Editing a minibinder against goby ASC

The target is apoptosis-associated speck-like protein containing a CARD (ASC), from the goby family, Gobiidae.

Target sequence: MEVPSTRRLINDALNDLSSDQLASFRTALRERRGDGPRVRRTDVEDKSPLQLSELLVQTFLEDGAVRVTEQLLRDIDCMQTAAELAAAAAPRERPIPVPEQHFVDRHREELIARVSNIDPILDHLLQQGVLQGEQYDRIRSLRPTQEQTRTLYREPLRAGGLRSKARLLEALEEHERYLIQDLRQQDQV

Starting binder: QYSARFLFDSFAYTYLALAREGASDEELEETVRHKQRLARENGVSDSEFDYEKARVRAAARAQ

Modelled complex:
Amino acid sequence: MEVPSTRRLINDALNDLSSDQLASFRTALRERRGDGPRVRRTDVEDKSPLQLSELLVQTFLEDGAVRVTEQLLRDIDCMQTAAELAAAAAPRERPIPVPEQHFVDRHREELIARVSNIDPILDHLLQQGVLQGEQYDRIRSLRPTQEQTRTLYREPLRAGGLRSKARLLEALEEHERYLIQDLRQQDQV
Amino acid sequence: QYSARFLFDSFAYTYLALAREGASDEELEETVRHKQRLARENGVSDSEFDYEKARVRAAARAQ
């Protein structure tokens, strides 16, 4: 019933490496730059595939260890091993979502009712070419805020396909974070 | 704070929609920069984001 553990997947992959490839892997892991924890040279020196798999899971946790290992394998040009690890991990992967209705359409009424921080949203839409200057000025002058938001749906979002909706979502994610988090939770019921 | 799952779903949907509508490479890269900055602000590592980015780019080429 259980899928293979993250440690087992990584251990299997590292056991396919030659001694030279494993040395390259240790070097790539030690020299890795990015956000998150770093690995010290003494932590990786002379470690077996099993010990490295344990270290990777402890350092990058279940969600990150496979991804980091796959990237390191690609970095040292062990492409087949990287592809095999990705294939073995695939049953555990989250599918890429393809919703039938865009988030801003699905939540239209809540967004009209609850968006309050409209000015920077309008600024973003102007900068991105969703709004023209005259339209921006007119919408900015409307009262109340609900009418400003409603007018976005009536005019630029009606006319402008998925591009306009993508730009609105960007602005909402930046400027209405609590609201967006709340609406996302409602989607997960 | 946004969850990693939310950020990845939002990124994938936005990128694929723009790619389907024929957005330029520059527009797509602006989208990547925006979502990566948002991911960093919410505790998602560059390694996690880079993995999702590779998956989403591959999906865009397949459509």

All structures and binding effects here are computed estimates, and only experiments could confirm them.

1. We begin with three binder edits, Q1->Y, E21->Y and R55->E. Q1 hydrogen-bonds to target Q181, E21 holds target L162, and R55, in helix 3, pairs with target E93 and contacts R94 and I96. The variant ranks far lower, with no reliable placement on the target. Reversing the charge beside E93 may hurt, but we cannot separate the edits.

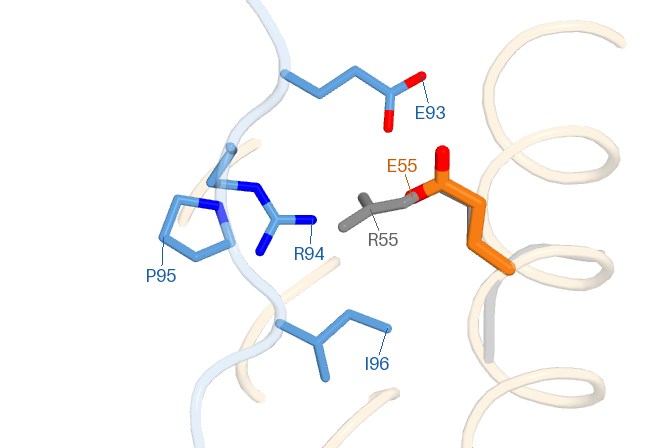
R55->E, overlaid on the earlier pose near target E93, R94 and I96, with the old side chain gray, the new one orange and target residues blue. Each close-up shows one of several predicted models, with close polar atoms joined by dashes; the text follows the consensus of the predictions, so the two can differ.

2. Next is F8->Y, in helix 1, where the phenylalanine only grazes target R94. The ranking is essentially unchanged, and we keep the starting design. The tyrosine finds no lasting partner, so its hydroxyl probably has little to contribute.

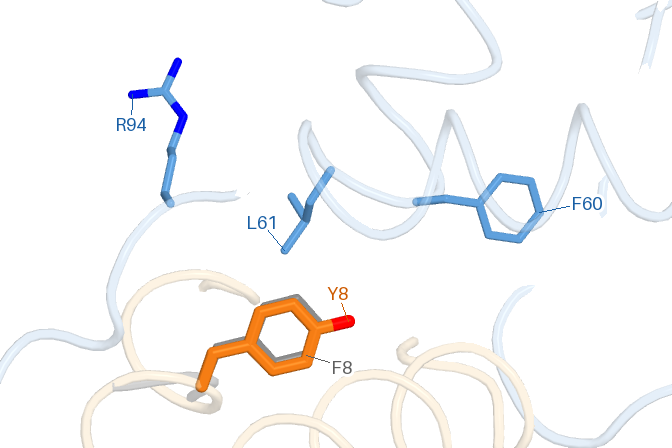
F8->Y, with target F60, L61 and R94.

3. Also in helix 1, S10->V replaces a serine that hydrogen-bonds to target E173. This ranks lower, and the binder's position becomes uncertain. Valine is branched and cannot donate that bond, which suggests the site prefers a small polar side chain.

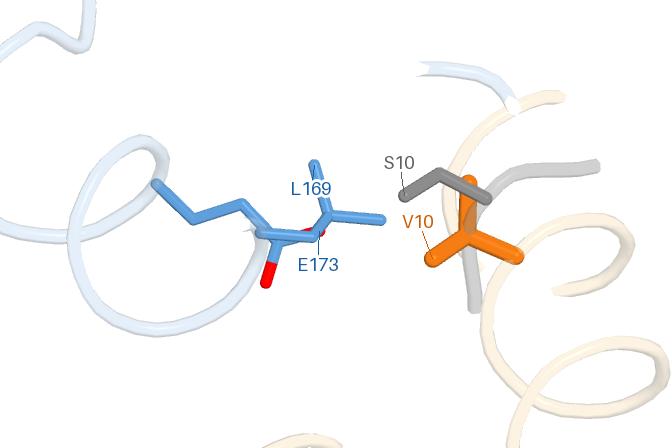
S10->V, with target L169 and E173.

4. Now we combine L38->V, E41->H and S45->V. In helix 2, L38 rests against target E173, while E41 pairs with target R177 but lies near the negative E174; S45, in a loop, has no steady partner. The design ranks lower and lacks a dependable pose. Shortening the leucine or removing the salt bridge could each contribute.

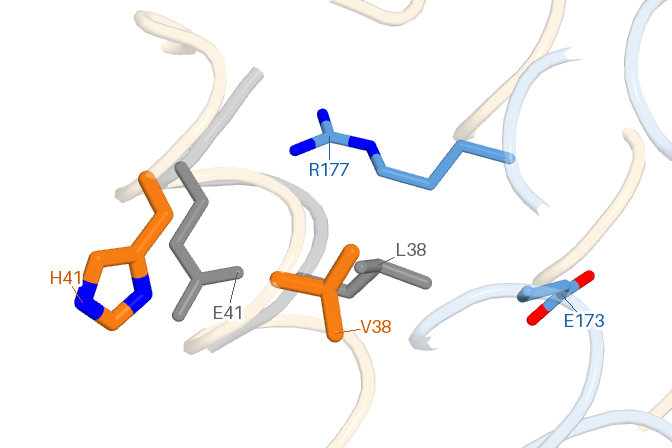
L38->V and E41->H, with target E173 and R177.

5. H34->F changes a helix 2 histidine that lies against target E170 and E174 and hydrogen-bonds to the latter. The modelled interface improves, and this becomes the running best. Phenylalanine gives up the hydrogen bond but stays against E170. Glutamate has a nonpolar stem beneath its charge, and a hydrophobic ring may cover that stem better.

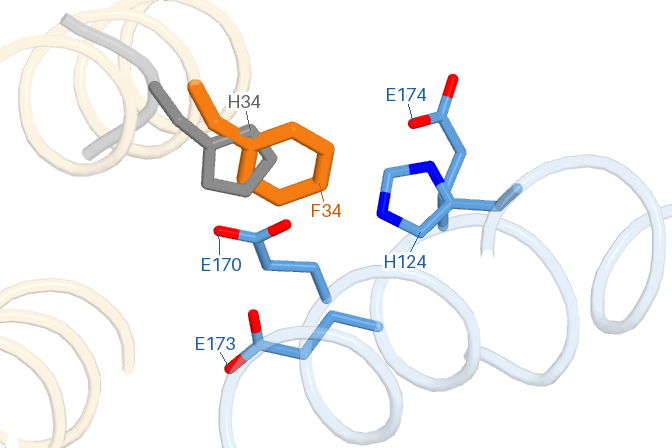
H34->F, with target H124, E170, E173 and E174.

6. To that design we add E41->R, R55->K and A62->R. Here E41 and A62 have no steady target contacts, while R55 touches target I96 and bonds to the backbone of R94, close to its positive charge. The variant ranks higher, and all three edits carry forward. The pose shifts: R41 forms a salt bridge with target E174, K55 lies on A83 and A86, and R62 on A87 and A88. Binder Y51 gains a hydrogen bond to target E70, though binder Q1 and Y13 lose some of theirs. Better charge matching and a new seat for helix 3 plausibly help, but the credit belongs to the set.

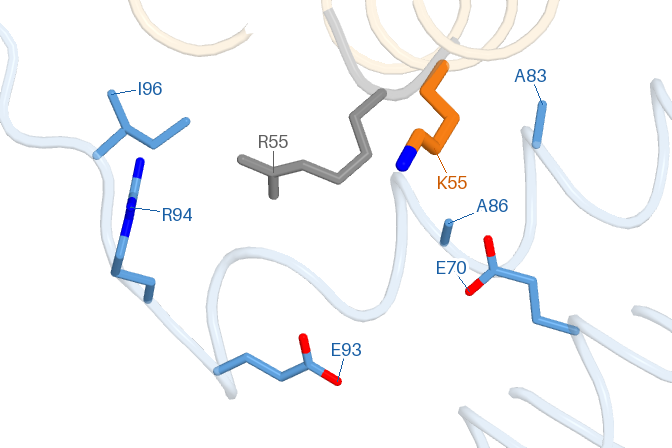
R55->K, with target A83, A86, E93, R94 and I96.

7. This trial brings R5->E, E30->N and K35->Y. R5 has no regular partner; in helix 2, E30 hydrogen-bonds to target Q128 and K35 forms a salt bridge with target E173. The modelled interface deteriorates sharply. Y35 contacts target E170 and hydrogen-bonds to E173, but E5 and N30 engage nothing, and binder Y13 leaves target F103. A neutral ring may be a poor substitute for the charge pair, though that edit is not isolated.

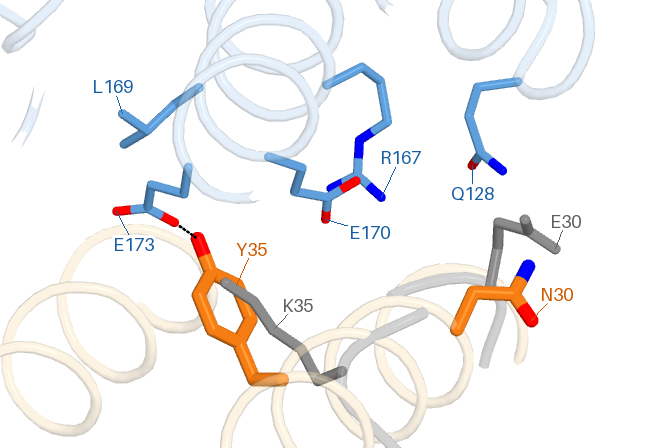
K35->Y and E30->N, with target Q128, E170 and E173.

8. We try F6->Y, T31->V and F34->Y together. F6 sits against target I180, Q181 and R184, T31 hydrogen-bonds to target R167, and F34 covers target H124, E170 and E174. The result ranks far lower. Both tyrosines make hydrogen bonds, Y6 to target E173 and Y34 to E170 and E174, but the pose moves, V31 loses R167, and binder Y13 slips off target F103 and L169. The new bonds apparently do not repay the lost contacts.

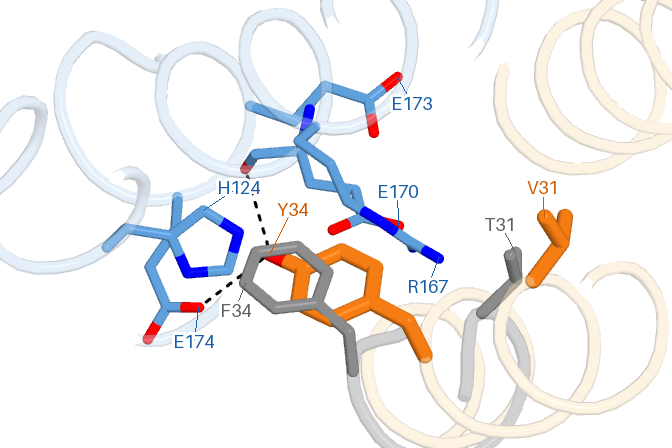
F34->Y and T31->V, with target H124, R167, E170 and E174.

9. Then come D9->H, L18->F and T31->I. D9 has no stable contact at this stage, L18 in helix 1 nestles against target L162, R163 and A166, and T31 bonds to target R167. The ranking drops steeply, and no trustworthy pose emerges. Isoleucine, like valine, removes the threonine hydroxyl, and phenylalanine may crowd the leucine's site; either could matter.

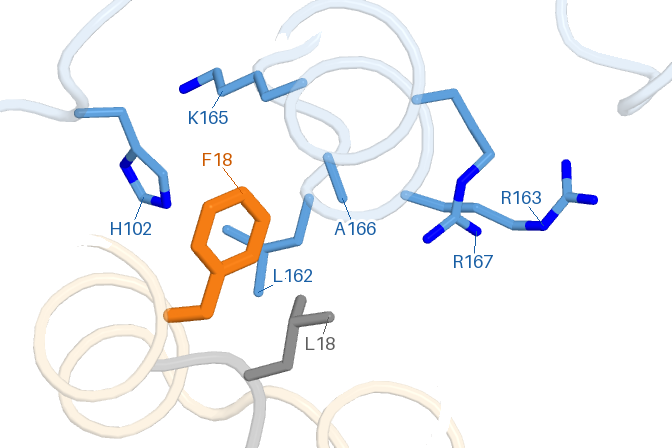
L18->F, with target L162, R163 and A166.

10. At the binder's N-terminus, Q1->F replaces a glutamine that only brushes target R177 and Q181. It ranks lower. The ring brushes the same residues just as lightly, so the contacts do not explain the decline.

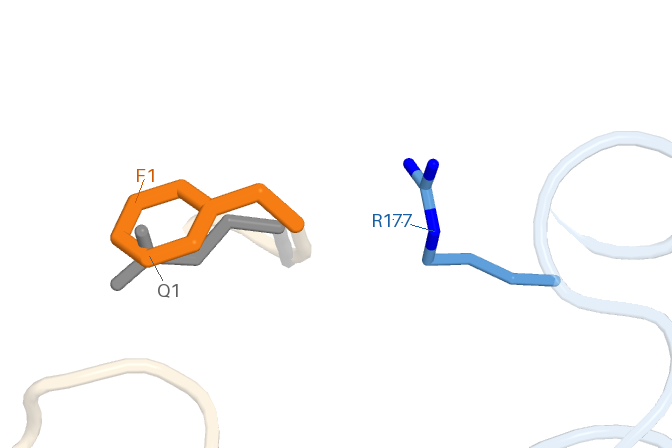
Q1->F, with target R177.

11. In helix 3, Y51->R changes a tyrosine that lies among target E70, R74, M79, A82 and A83, hydrogen-bonding to E70 and the backbone of A82. The modelled interface deteriorates. The arginine ends up near the positive target R74, the pose shifts, and binder K55 and A58 lose their contacts. The ring probably anchors this helix in a way a flexible, charged chain cannot.

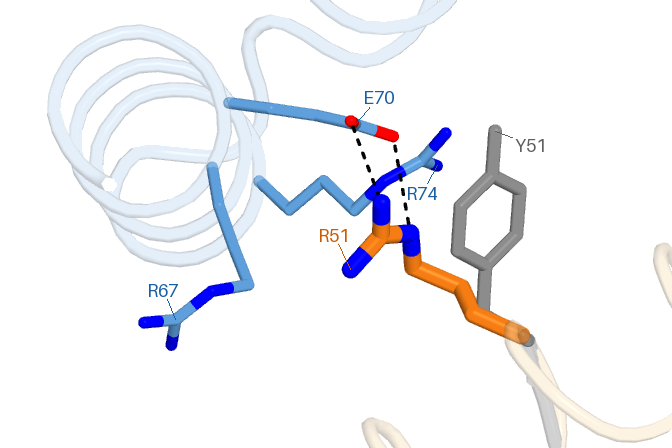
Y51->R, with the old binder overlaid on the new pose, near target R67, E70 and R74.

12. Here the edits are S10->R, F34->Y and A58->E. S10 bonds to target E173, F34 lies over target H124, E170 and E174, and A58 in helix 3 touches target E84. This variant ranks much lower and cannot be placed with confidence. Arginine may be too large at position 10, and E58 would bring a negative charge toward E84, but the causes remain entangled.

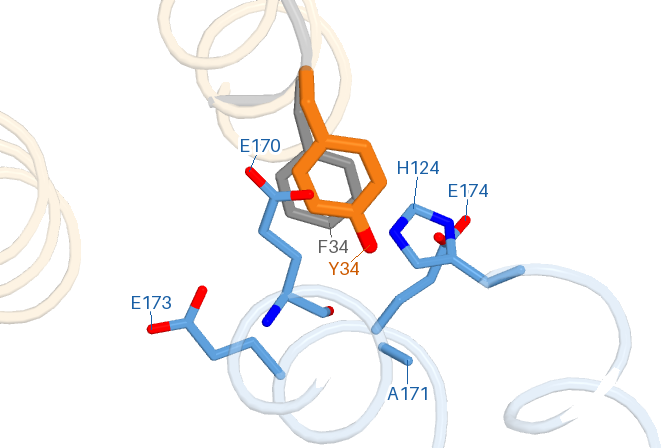
F34->Y, overlaid on the earlier pose, with target H124, E170 and E174.

13. Y2->W alters the N-terminal loop, where tyrosine lies against target E173, R177 and Q181 and hydrogen-bonds to the backbone of E173. The modelled interface deteriorates greatly. Tryptophan keeps touching E173 and R177 but loses Q181 and the hydrogen bond, even as binder E30 gains salt bridges to target R163 and R167. Tyrosine's shape and hydroxyl seem to matter more than ring size.

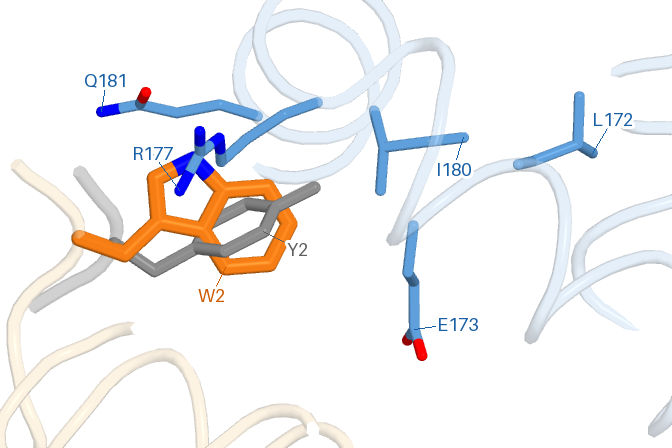
Y2->W, with target E173, R177 and Q181.

14. We turn to L18->K, R20->M and R61->Y. L18 contacts target L162, R163 and A166, R20 skims target V98, and R61 in helix 3 pairs with target E84. The design ranks far lower, without a well-defined pose. Lysine would put a positive charge on a partly hydrophobic patch beside R163, and tyrosine cannot keep the E84 salt bridge; both are plausible costs.

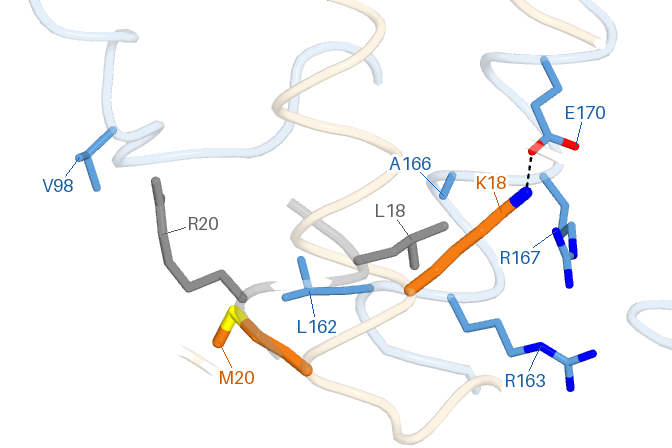
L18->K and R20->M, with target V98, L162, R163 and A166.

15. Now E30->N is made alone, replacing the glutamate that hydrogen-bonds to target Q128. It ranks higher and becomes the running best. Asparagine keeps the Q128 bond, and binder E27 gains a salt bridge to target R167. Perhaps removing a neighbouring negative charge frees R167 to pair with E27. This also suggests that the loss in trial 7 came from the other edits, or from the combination.

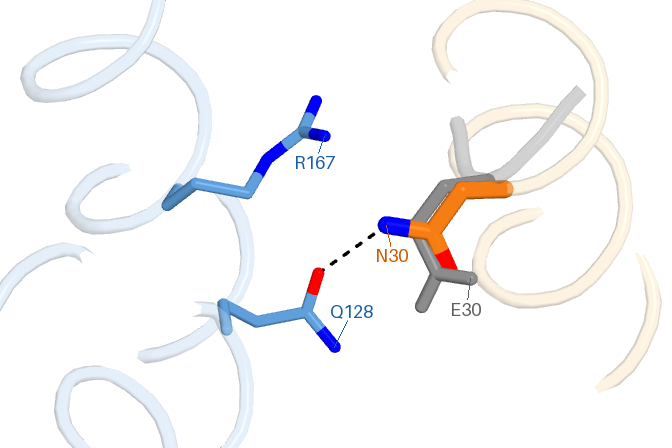
E30->N, with target Q128 and R167.

16. R5->P removes a helix 1 arginine that now sits near the like-charged target R94. The ranking holds about level, so R5 stays. Proline makes no persistent contact, and binder Q1 loses touch with target R177. Proline is often tolerated near the start of a helix, and any repulsion it relieves appears minor.

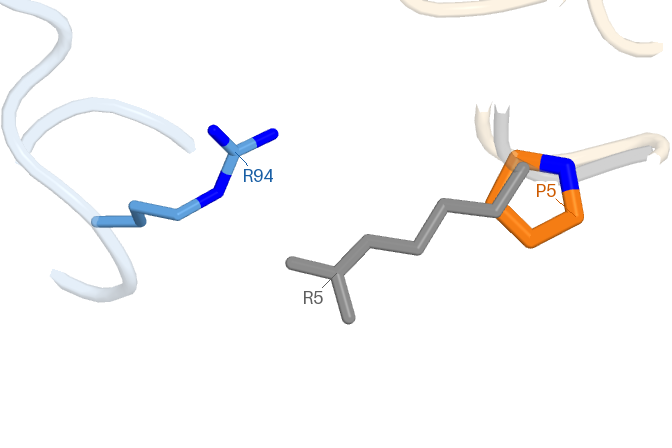
R5->P, with target R94.

17. We combine R5->E, R20->A and Y51->R. R5 is near target R94, R20 has no steady contact, and Y51 occupies its site between target E70 and A83. The variant ranks lower. E5 hardly reaches R94, and A20 stays unengaged. This time R51 forms salt bridges with target E70 and E93, yet the pose again shifts and binder K55 leaves target A83. Together with trial 11, this suggests that charge pairs do not replace the tyrosine's broad fit.

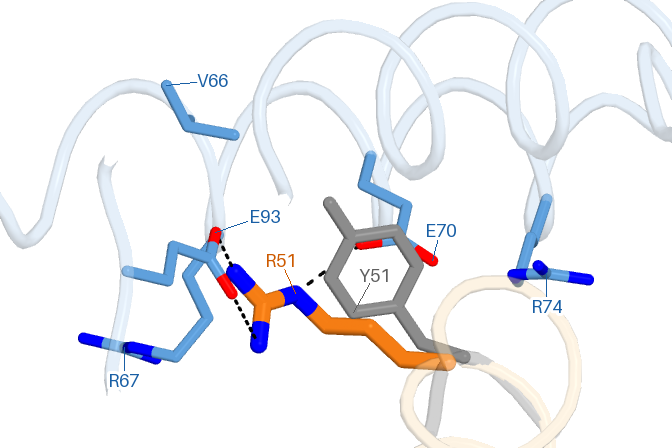
Y51->R, with the old binder overlaid on the new pose, near target E70, R74 and E93.

18. S10->Y replaces the serine bonded to target E173 with an aromatic residue. It ranks far lower, and the model cannot settle on a pose. Tyrosine has a hydroxyl too, but holds it much farther from the backbone. With the valine and arginine variants, this points to a need for both small size and hydrogen bonding.

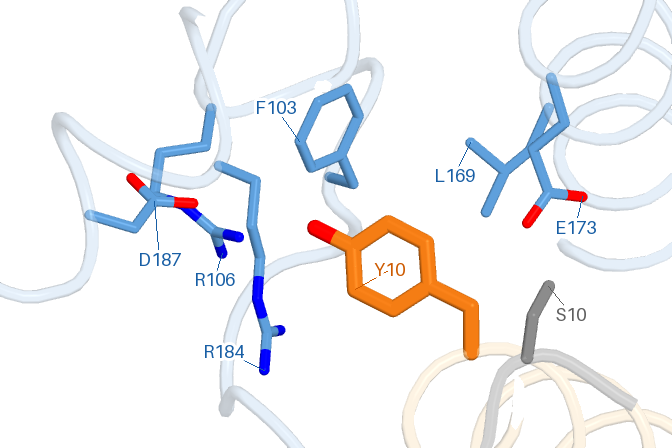
S10->Y, with target F103, L169 and E173.

The overall best is the design from trial 15, carrying E30->N, H34->F, E41->R, R55->K and A62->R. It ranks far higher than the start, and its interface is predicted with confidence.

Final binder: QYSARFLFDSFAYTYLALAREGASDEELENTVRFKQRLARRNGVSDSEFDYEKAKVRAAARRQ

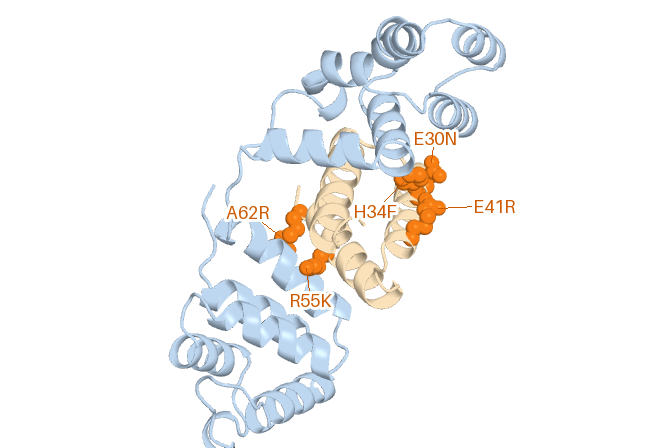
The whole final complex, with the target pale blue, the binder pale orange and side chains that differ from the start as orange spheres.

So what does this target want? Around its E173, the predictions favor tyrosine at binder position 2, a small hydrogen-bonding serine at 10, and phenylalanine at 34, over target H124, E170 and E174. They also favor a neutral amide at 30, facing target Q128, and tyrosine at 51, anchoring helix 3 between target E70 and A83.

Other preferences rest on grouped edits or modelled contacts and are less certain. Hydrophobic binder F6, Y13 and L18 cover target I180, F103 and L162, respectively. Binder K35, R41, R61 and R62 offer positive charges to target E173, E174 and E84, while binder E27 and T31 meet target R167 and binder K55 lies along target A83 and A86.

The predictions argue against enlarging position 10, putting tryptophan at 2, phenylalanine at 1 or arginine at 51, while the single edits at 5 and 8 make little difference. Above all, they favor keeping well-fitted side chains: new hydrogen bonds and salt bridges repeatedly fail to make up for the contacts they displace.